Scientist: The target is a bacterial phasin domain-containing protein: MSKNPFFENWMKSGSNNSAFPKLPSVPFGMKEIMESSRKSIQAYTEAQQIAAQSLQAIIQRQSEIMSQMVQDSSAVAREVMDEGTPEEKIARSAELIREAYEKTVNNCREVGDIASKSAREAMDVLNDRIATAFEEIKSTAEDAKEQKSKKSSGKKAA

The starting minibinder is: SSEETARLIDEYEEAGEEAIEIGDDDDDDDAEEFRSFMSSTTRELRSLVRSDNSLVALVAAADEVIILQVMALIFLIKQLLKLLLRS

Predicted starting complex, target first:
């Protein structure tokens, strides 16, 4: 699915020019609405970057876990094949299974913690931007009302 | 970057394939089942890395990885039991 090139061009225009060139014939509040939208897109991008970095961490950790499993599997096979009574082999195998279970629970918990923490951080960025965007829109609407009220007051002075 | 993440997925796939080779033969249904699950999970992770929605991809990837770890534990237990029966 392709990205929207209109929004990308708009984001580049705003980011590259701090001395914003005048927008001819822009309706009242349009500049403020465009800047609010640009900030919202930037917040979305930041949230996506937080999630993407954590995705990389999860995949790297899983690769390490699978490599460790290869090393551990050789040790398990040797332990099962060592001499001993059937009762001793069963007891040692039960201990190895318990250890593998505990490692698995801890590894699952670690992956869940990475995902949960990152999702919360990303959602906090989005929620903070939503609250700020709402205030910016209200402020723009109130400025428009004041402008209109000033014109109406001049006409009502009769 | 997405290029680094794709390389990490390749390393994960290689480690997983090495781990299931301990099951040892083509007629081992448990090893083939785990290998099939590994392949499906790898394809899903590649798709999630290429997704434009990284937050959804993160949650989905964590879920897939957790399921894979449980399946790997079950596979290990099955192989250990097979070794005990042979000895």
């Amino acid at each position: 699915m392709s990205k929207n090139p209109f929004f990308e061009n708009w984001m580049k225009s705003g980011s590259n020019n701090s001395a914003f060139p005048k927008l001819p014939s822009v309706p009242f509040g349009m500049k403020e609405i465009m800047e609010s939208s640009r900030k919202s897109i930037q917040a979305y991008t930041e949230a996506q970057q937080i999630a993407a970095q954590s995705l990389q961490a999860i995949i790297q950790r899983q690769s390490e876990i699978m490599s460790q499993m290869v090393q551990d599997s050789s040790a398990v096979a040797r332990e099962v094949m060592d001499e001993g009574t059937p009762e001793e082999k069963i007891a040692r195998s039960a201990e190895l299974i318990r250890e593998a279970y505990e490692k698995t629970v801890n590894n699952c918990r670690e992956v869940g913690d990475i995902a949960s923490k990152s999702a919360r951080e990303a959602m906090d960025v989005l929620n903070d931007r939503i609250a700020t965007a709402f205030e910016e829109i209200k402020s723009t609407a109130e400025d428009a009302k004041e402008q209109k009220s000033k014109k109406s007051s001049g006409k009502k002075a009769a | 970057s997405s290029e680094e993440t794709a390389r990490l997925i390749d390393e994960y796939e290689e480690a997983g394939e090495e781990a299931i080779e301990i099951g040892d033969d083509d007629d081992d249904d448990d090893a083939e089942e785990f290998r099939s699950f590994m392949s499906s999970t790898t394809r899903e992770l590649r798709s999630l890395v290429r997704s434009d929605n990284s937050l959804v991809a993160l949650v989905a990837a964590a879920d897939e990885v957790i399921i894979l770890q449980v399946m790997a534990l079950i596979f290990l237990i099955k192989q250990l039991l097979k070794l005990l029966l042979r000895s």

All structures and outcomes here come from computational predictions of the interface, not from measurements.

Does the first step, E18M in the binder's helix 1, favor or disfavor binding?

Colleague: Neither, by prediction. Methionine rests against the target's V70 as glutamate did, so removing the charge seems to matter little. The starting design remains the current lead.

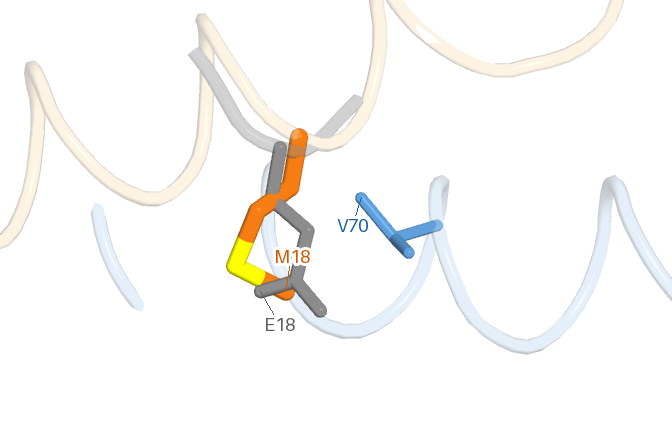
E18M beside target V70, with the old side chain gray, the new one orange and target residues blue. Only one of the repeated predictions is pictured each time, with dashes for its possible hydrogen bonds; a bond that most other predictions lack is treated as absent in the text.

Scientist: What happens to predicted affinity with Q69F, in helix 3?

Colleague: Predicted affinity falls, and the binder has no reliable pose, so any explanation is tentative. Glutamine touches the target's N107 and C108 and hydrogen-bonds to Q62 and the C108 backbone. Phenylalanine's ring cannot supply those bonds.

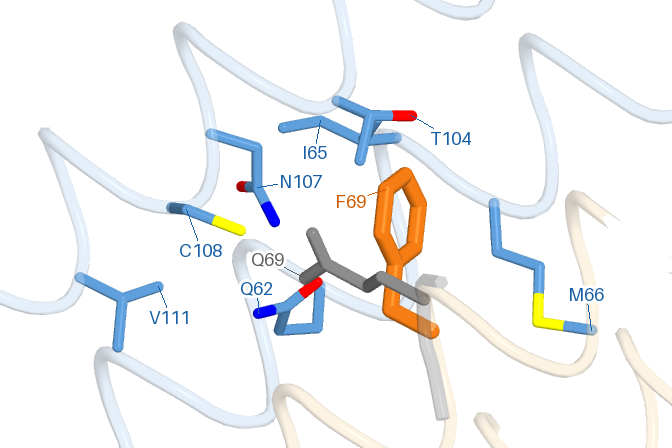
Q69F among target Q62, N107 and C108.

Scientist: Gain, loss or no change from A61S, in the same helix?

Colleague: A predicted loss, again with the binder's placement uncertain. Alanine only grazes the target's L55, so the contacts explain little. Serine's weaker preference for helices might contribute.

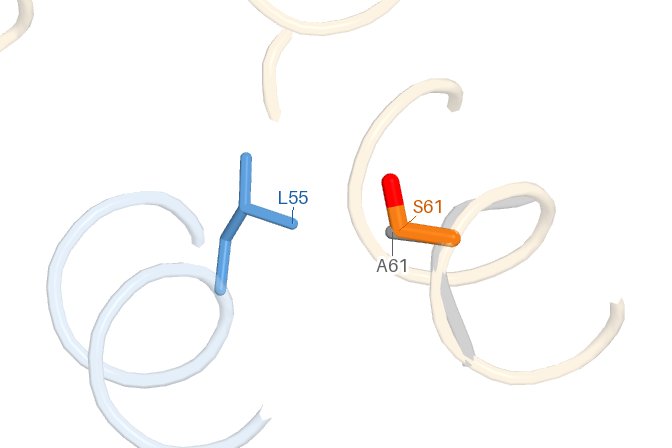
A61S near target L55.

Scientist: Do A15L, L58I and V70L together make a better or a worse binder?

Colleague: A worse one, as modelled. In helix 1, L15 adds the target's S67 to its M66 contact. In helix 3, I58 keeps the target's A51, A115 and S118 but loses S54 and L55, while position 70 stays peripheral. Isoleucine's branching near the backbone may fit poorly, but no change is tested alone.

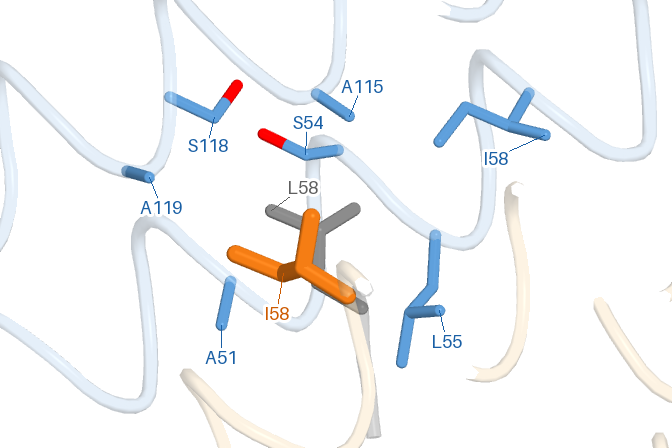
L58I among target A51, S54, L55, A115 and S118.

Scientist: Is L8Y, in helix 1, favorable or unfavorable?

Colleague: It is predicted to favor binding, and it enters the current lead. Leucine lies against the target's Q60, and tyrosine reaches I59 as well. The broad ring, with its polar tip, plausibly suits this partly hydrophobic, partly polar surface.

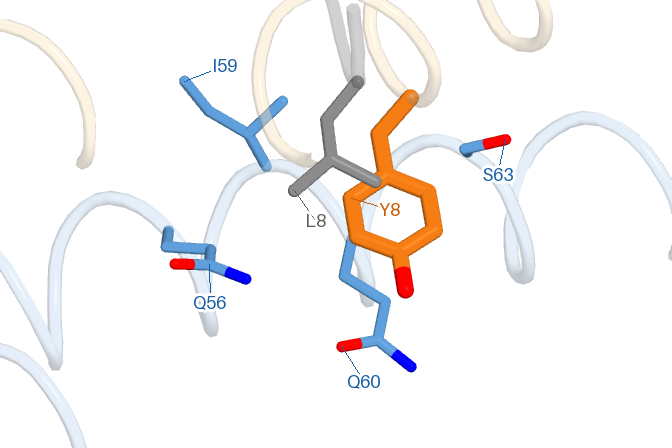
L8Y beside target I59 and Q60.

Scientist: How does predicted affinity respond to E11F, a turn further along?

Colleague: It falls in the prediction. Glutamate only brushes the target's S63, whereas phenylalanine lies against S63 and S67. Those small polar residues may be poor partners for a nonpolar ring, despite the added contact.

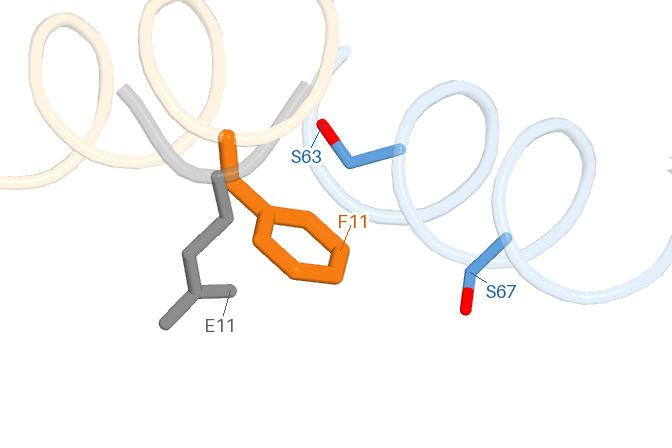
E11F beside target S63 and S67.

Scientist: Is S54P, at the start of helix 3, a gain, a loss or neither?

Colleague: A computed gain, and it is carried forward. Proline keeps serine's packing against the target's Q48, A51 and A52. Serine's hydrogen bonds to Q48 go, but the backbone of the binder's L55 forms one instead. A less polar side chain may suit the alanine patch.

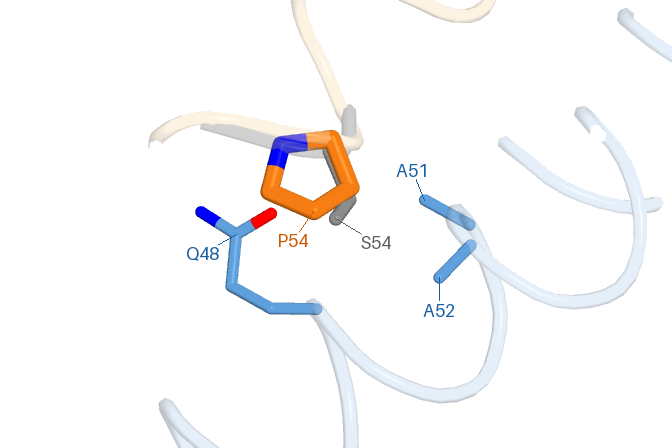
S54P against target Q48, A51 and A52.

Scientist: Would I66V, midway along helix 3, make a better or a worse binder?

Colleague: A far worse one, by prediction. Isoleucine contacts the target's C108 and V111, while valine reaches only C108. Removing a methyl group probably leaves a gap in the hydrophobic packing.

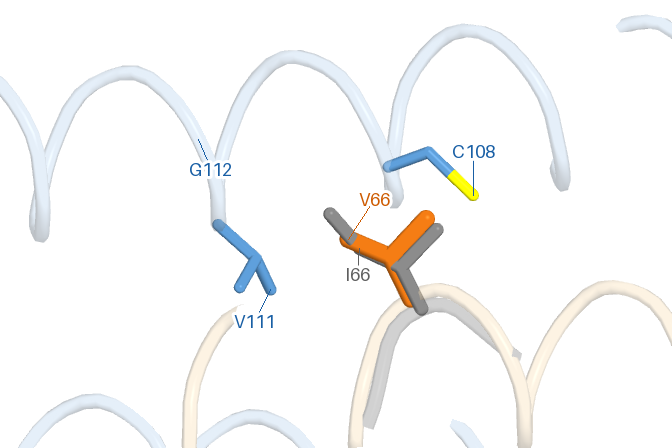
I66V beside target C108 and V111.

Scientist: Does I22V, in helix 1, help or hinder binding?

Colleague: It is expected to hinder it. Isoleucine spans the target's S73 and S74, and valine retains only S73. Shorter reach may be responsible, though hydrogen bonds to the distant target residue Q48 also disappear.

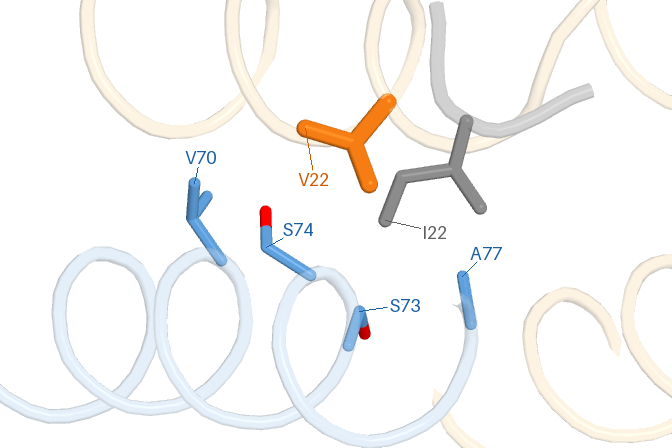
I22V beside target S73 and S74.

Scientist: Where does V65L, in helix 3, take predicted affinity?

Colleague: Predicted affinity rises, so L65 joins the current lead. Both residues touch the target's I58 and Q62, but leucine trades V111 for I59 and gains a backbone hydrogen bond with Q62. Its extra length seems to fit better against those hydrophobic isoleucines.

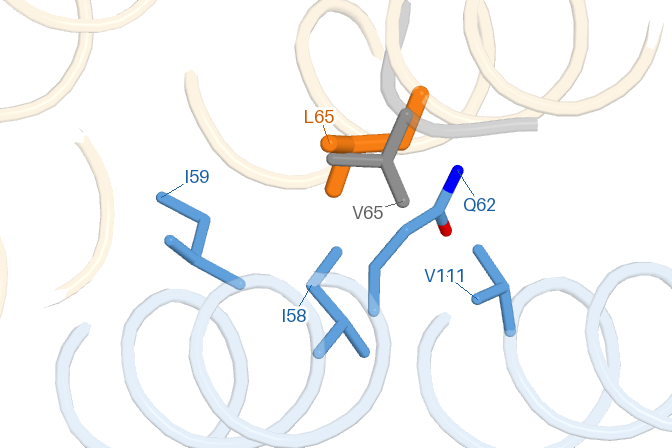
V65L among target I58, I59, Q62 and V111.

Scientist: Gain, loss or no change from combining Y12W, P54L and L58K?

Colleague: A large predicted loss. W12, in helix 1, keeps tyrosine's contacts with the target's Q62, S63 and M66. L54 hydrogen-bonds to Q48 through the backbone but packs only against A52. K58 bonds to S118, abandoning leucine's contacts with the target's A51, S54, L55 and A115. A charge in that mostly nonpolar site is a plausible cause, but the three effects cannot be separated.

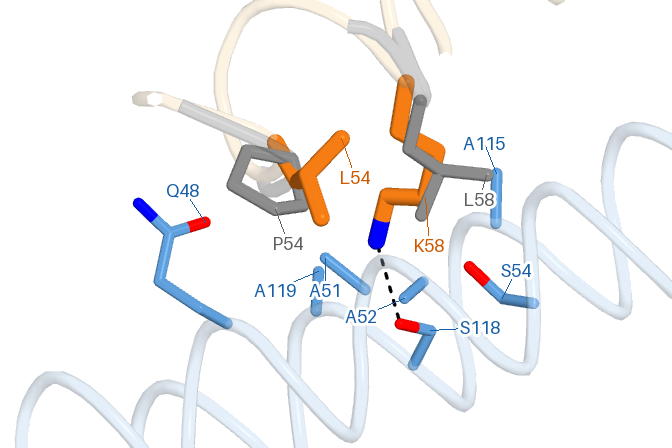
L58K and P54L near target Q48, A51, A52, A115 and S118.

Scientist: Is the binder better or worse with L84D, near the end of helix 3?

Colleague: Far worse, as computed. Leucine lies against the target's V80 and K89, and aspartate exchanges both for a hydrogen bond to S93. That bond probably cannot repay the lost hydrophobic packing.

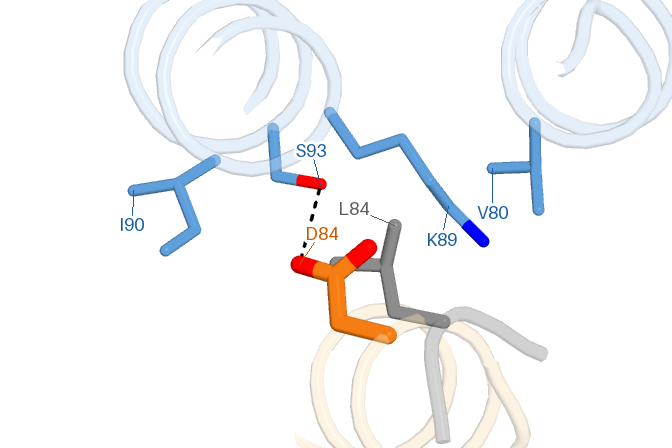
L84D near target V80, K89 and S93.

Scientist: Does A15I on its own favor or disfavor binding?

Colleague: Neither, in the prediction. Alanine touches the target's M66, and isoleucine extends to S67 and V70. Contacts lost elsewhere, including the bond from the binder's Y8 to the target's S63, may offset that. The current lead keeps alanine.

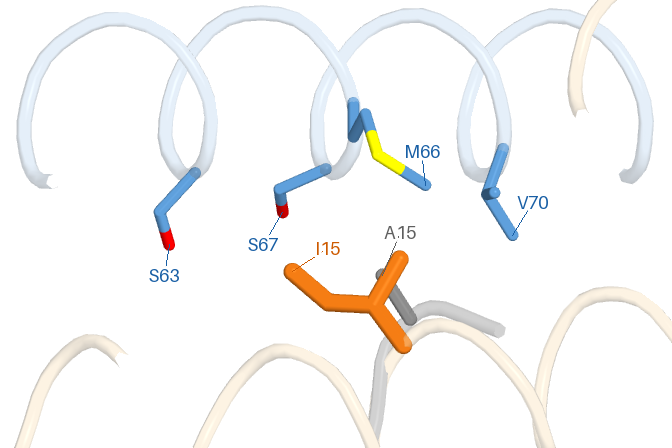
A15I against target M66, S67 and V70.

Scientist: What does I22L do to predicted affinity?

Colleague: Predicted affinity holds steady, and I22 stays. Leucine preserves the contacts with the target's S73 and S74. Taken with valine's result, this suggests that size matters more here than branching.

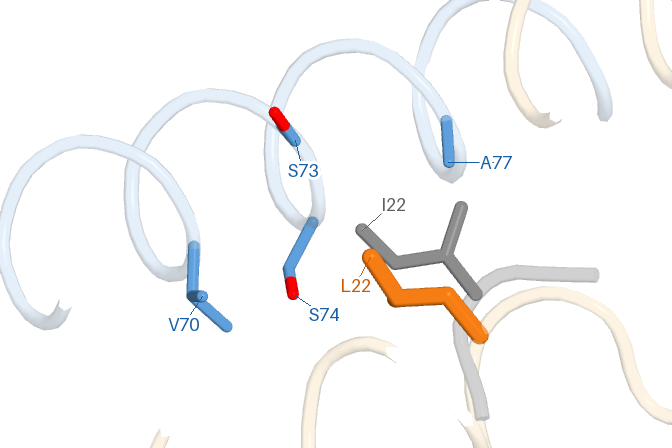
I22L beside target S73 and S74.

Scientist: Do A15I, E18Q and A72M together bring a gain, a loss or no change?

Colleague: A predicted gain, and all three enter the current lead. I15 again covers the target's M66, S67 and V70, while Q18 only skims V70, like the glutamate before it. In helix 3, M72 adds the target's M69 to alanine's M66 contact. The binder's E11 and Y12 also gain hydrogen bonds, to the target's S63 and I59 backbone respectively. Flexible methionine may nestle well among other methionines, but only A15I has a separate test, where it is neutral, so no single change earns the credit.

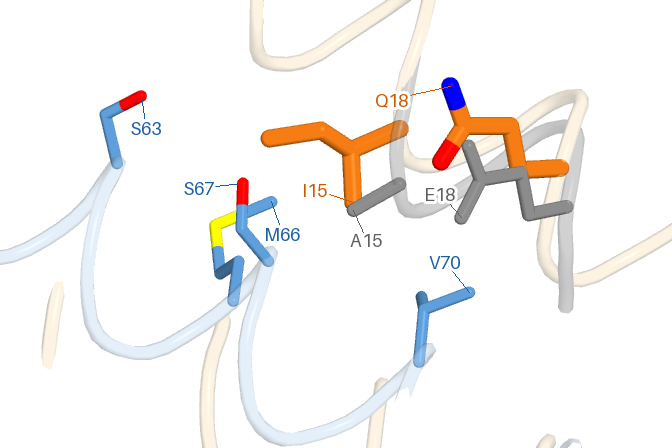
A15I and E18Q near target M66, S67 and V70.

Scientist: Does P54Y leave a better or a worse binder?

Colleague: Neither; it is modelled as comparable, so proline stays. Tyrosine keeps the target's Q48, A51 and A52 and adds its L55. A backbone hydrogen bond to Q48 shifts from binder position 55 to 54. Proline's rigidity therefore seems dispensable if the patch stays covered.

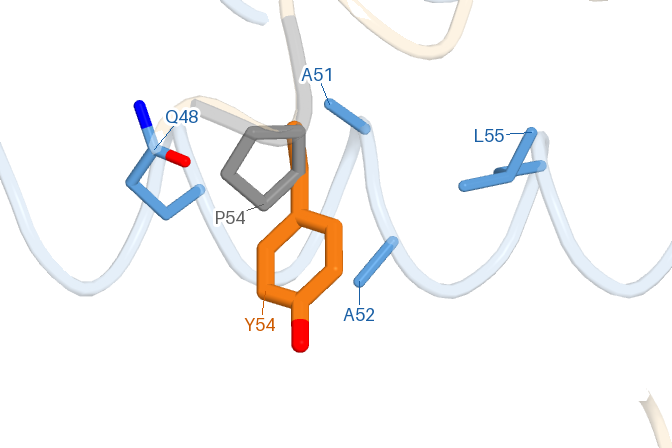
P54Y against target Q48, A51, A52 and L55.

Scientist: Which design is best overall?

Colleague: The one carrying L8Y, A15I, E18Q, S54P, V65L and A72M. It is predicted to bind far better than the start, with a confidently modelled interface.

Its sequence is: SSEETARYIDEYEEIGEQAIEIGDDDDDDDAEEFRSFMSSTTRELRSLVRSDNPLVALVAAADELIILQVMMLIFLIKQLLKLLLRS

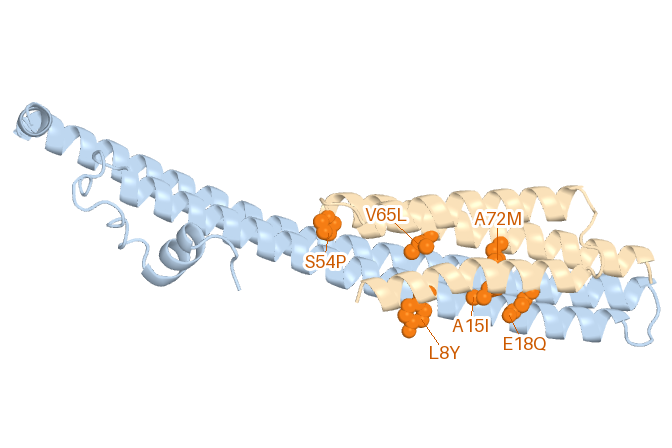
The final complex, with the target pale blue, the binder pale orange and side chains that differ from the start as orange spheres.

Scientist: So what does this target want from a binder?

Colleague: The predictions favor a long, mostly hydrophobic face on helix 3. That means proline or tyrosine at 54 over the target's A51 and A52, L58 near its L55 and A115, L65 against its I58 and I59, I66 at its C108, and L84 at its V80. The binder's M72, L73, L76, I77 and L80 fill out that face, though none is tested alone. Within it, Q69 supplies hydrogen bonds to the target's Q62 and C108 backbone.

On helix 1, they favor Y8 by the target's Q60, polar E11 by its S63, and isoleucine or leucine at 22 by its S73. The binder's Y12 and I15 cover the target's M66, although I15 alone brings no predicted gain.

They disfavor shortening 22 or 66 to valine, aspartate at 84, phenylalanine at 11 and, less certainly, phenylalanine at 69 or serine at 61. Extra contact alone does not ensure a predicted gain: side chains fare best when both their reach and their polarity match the target surface.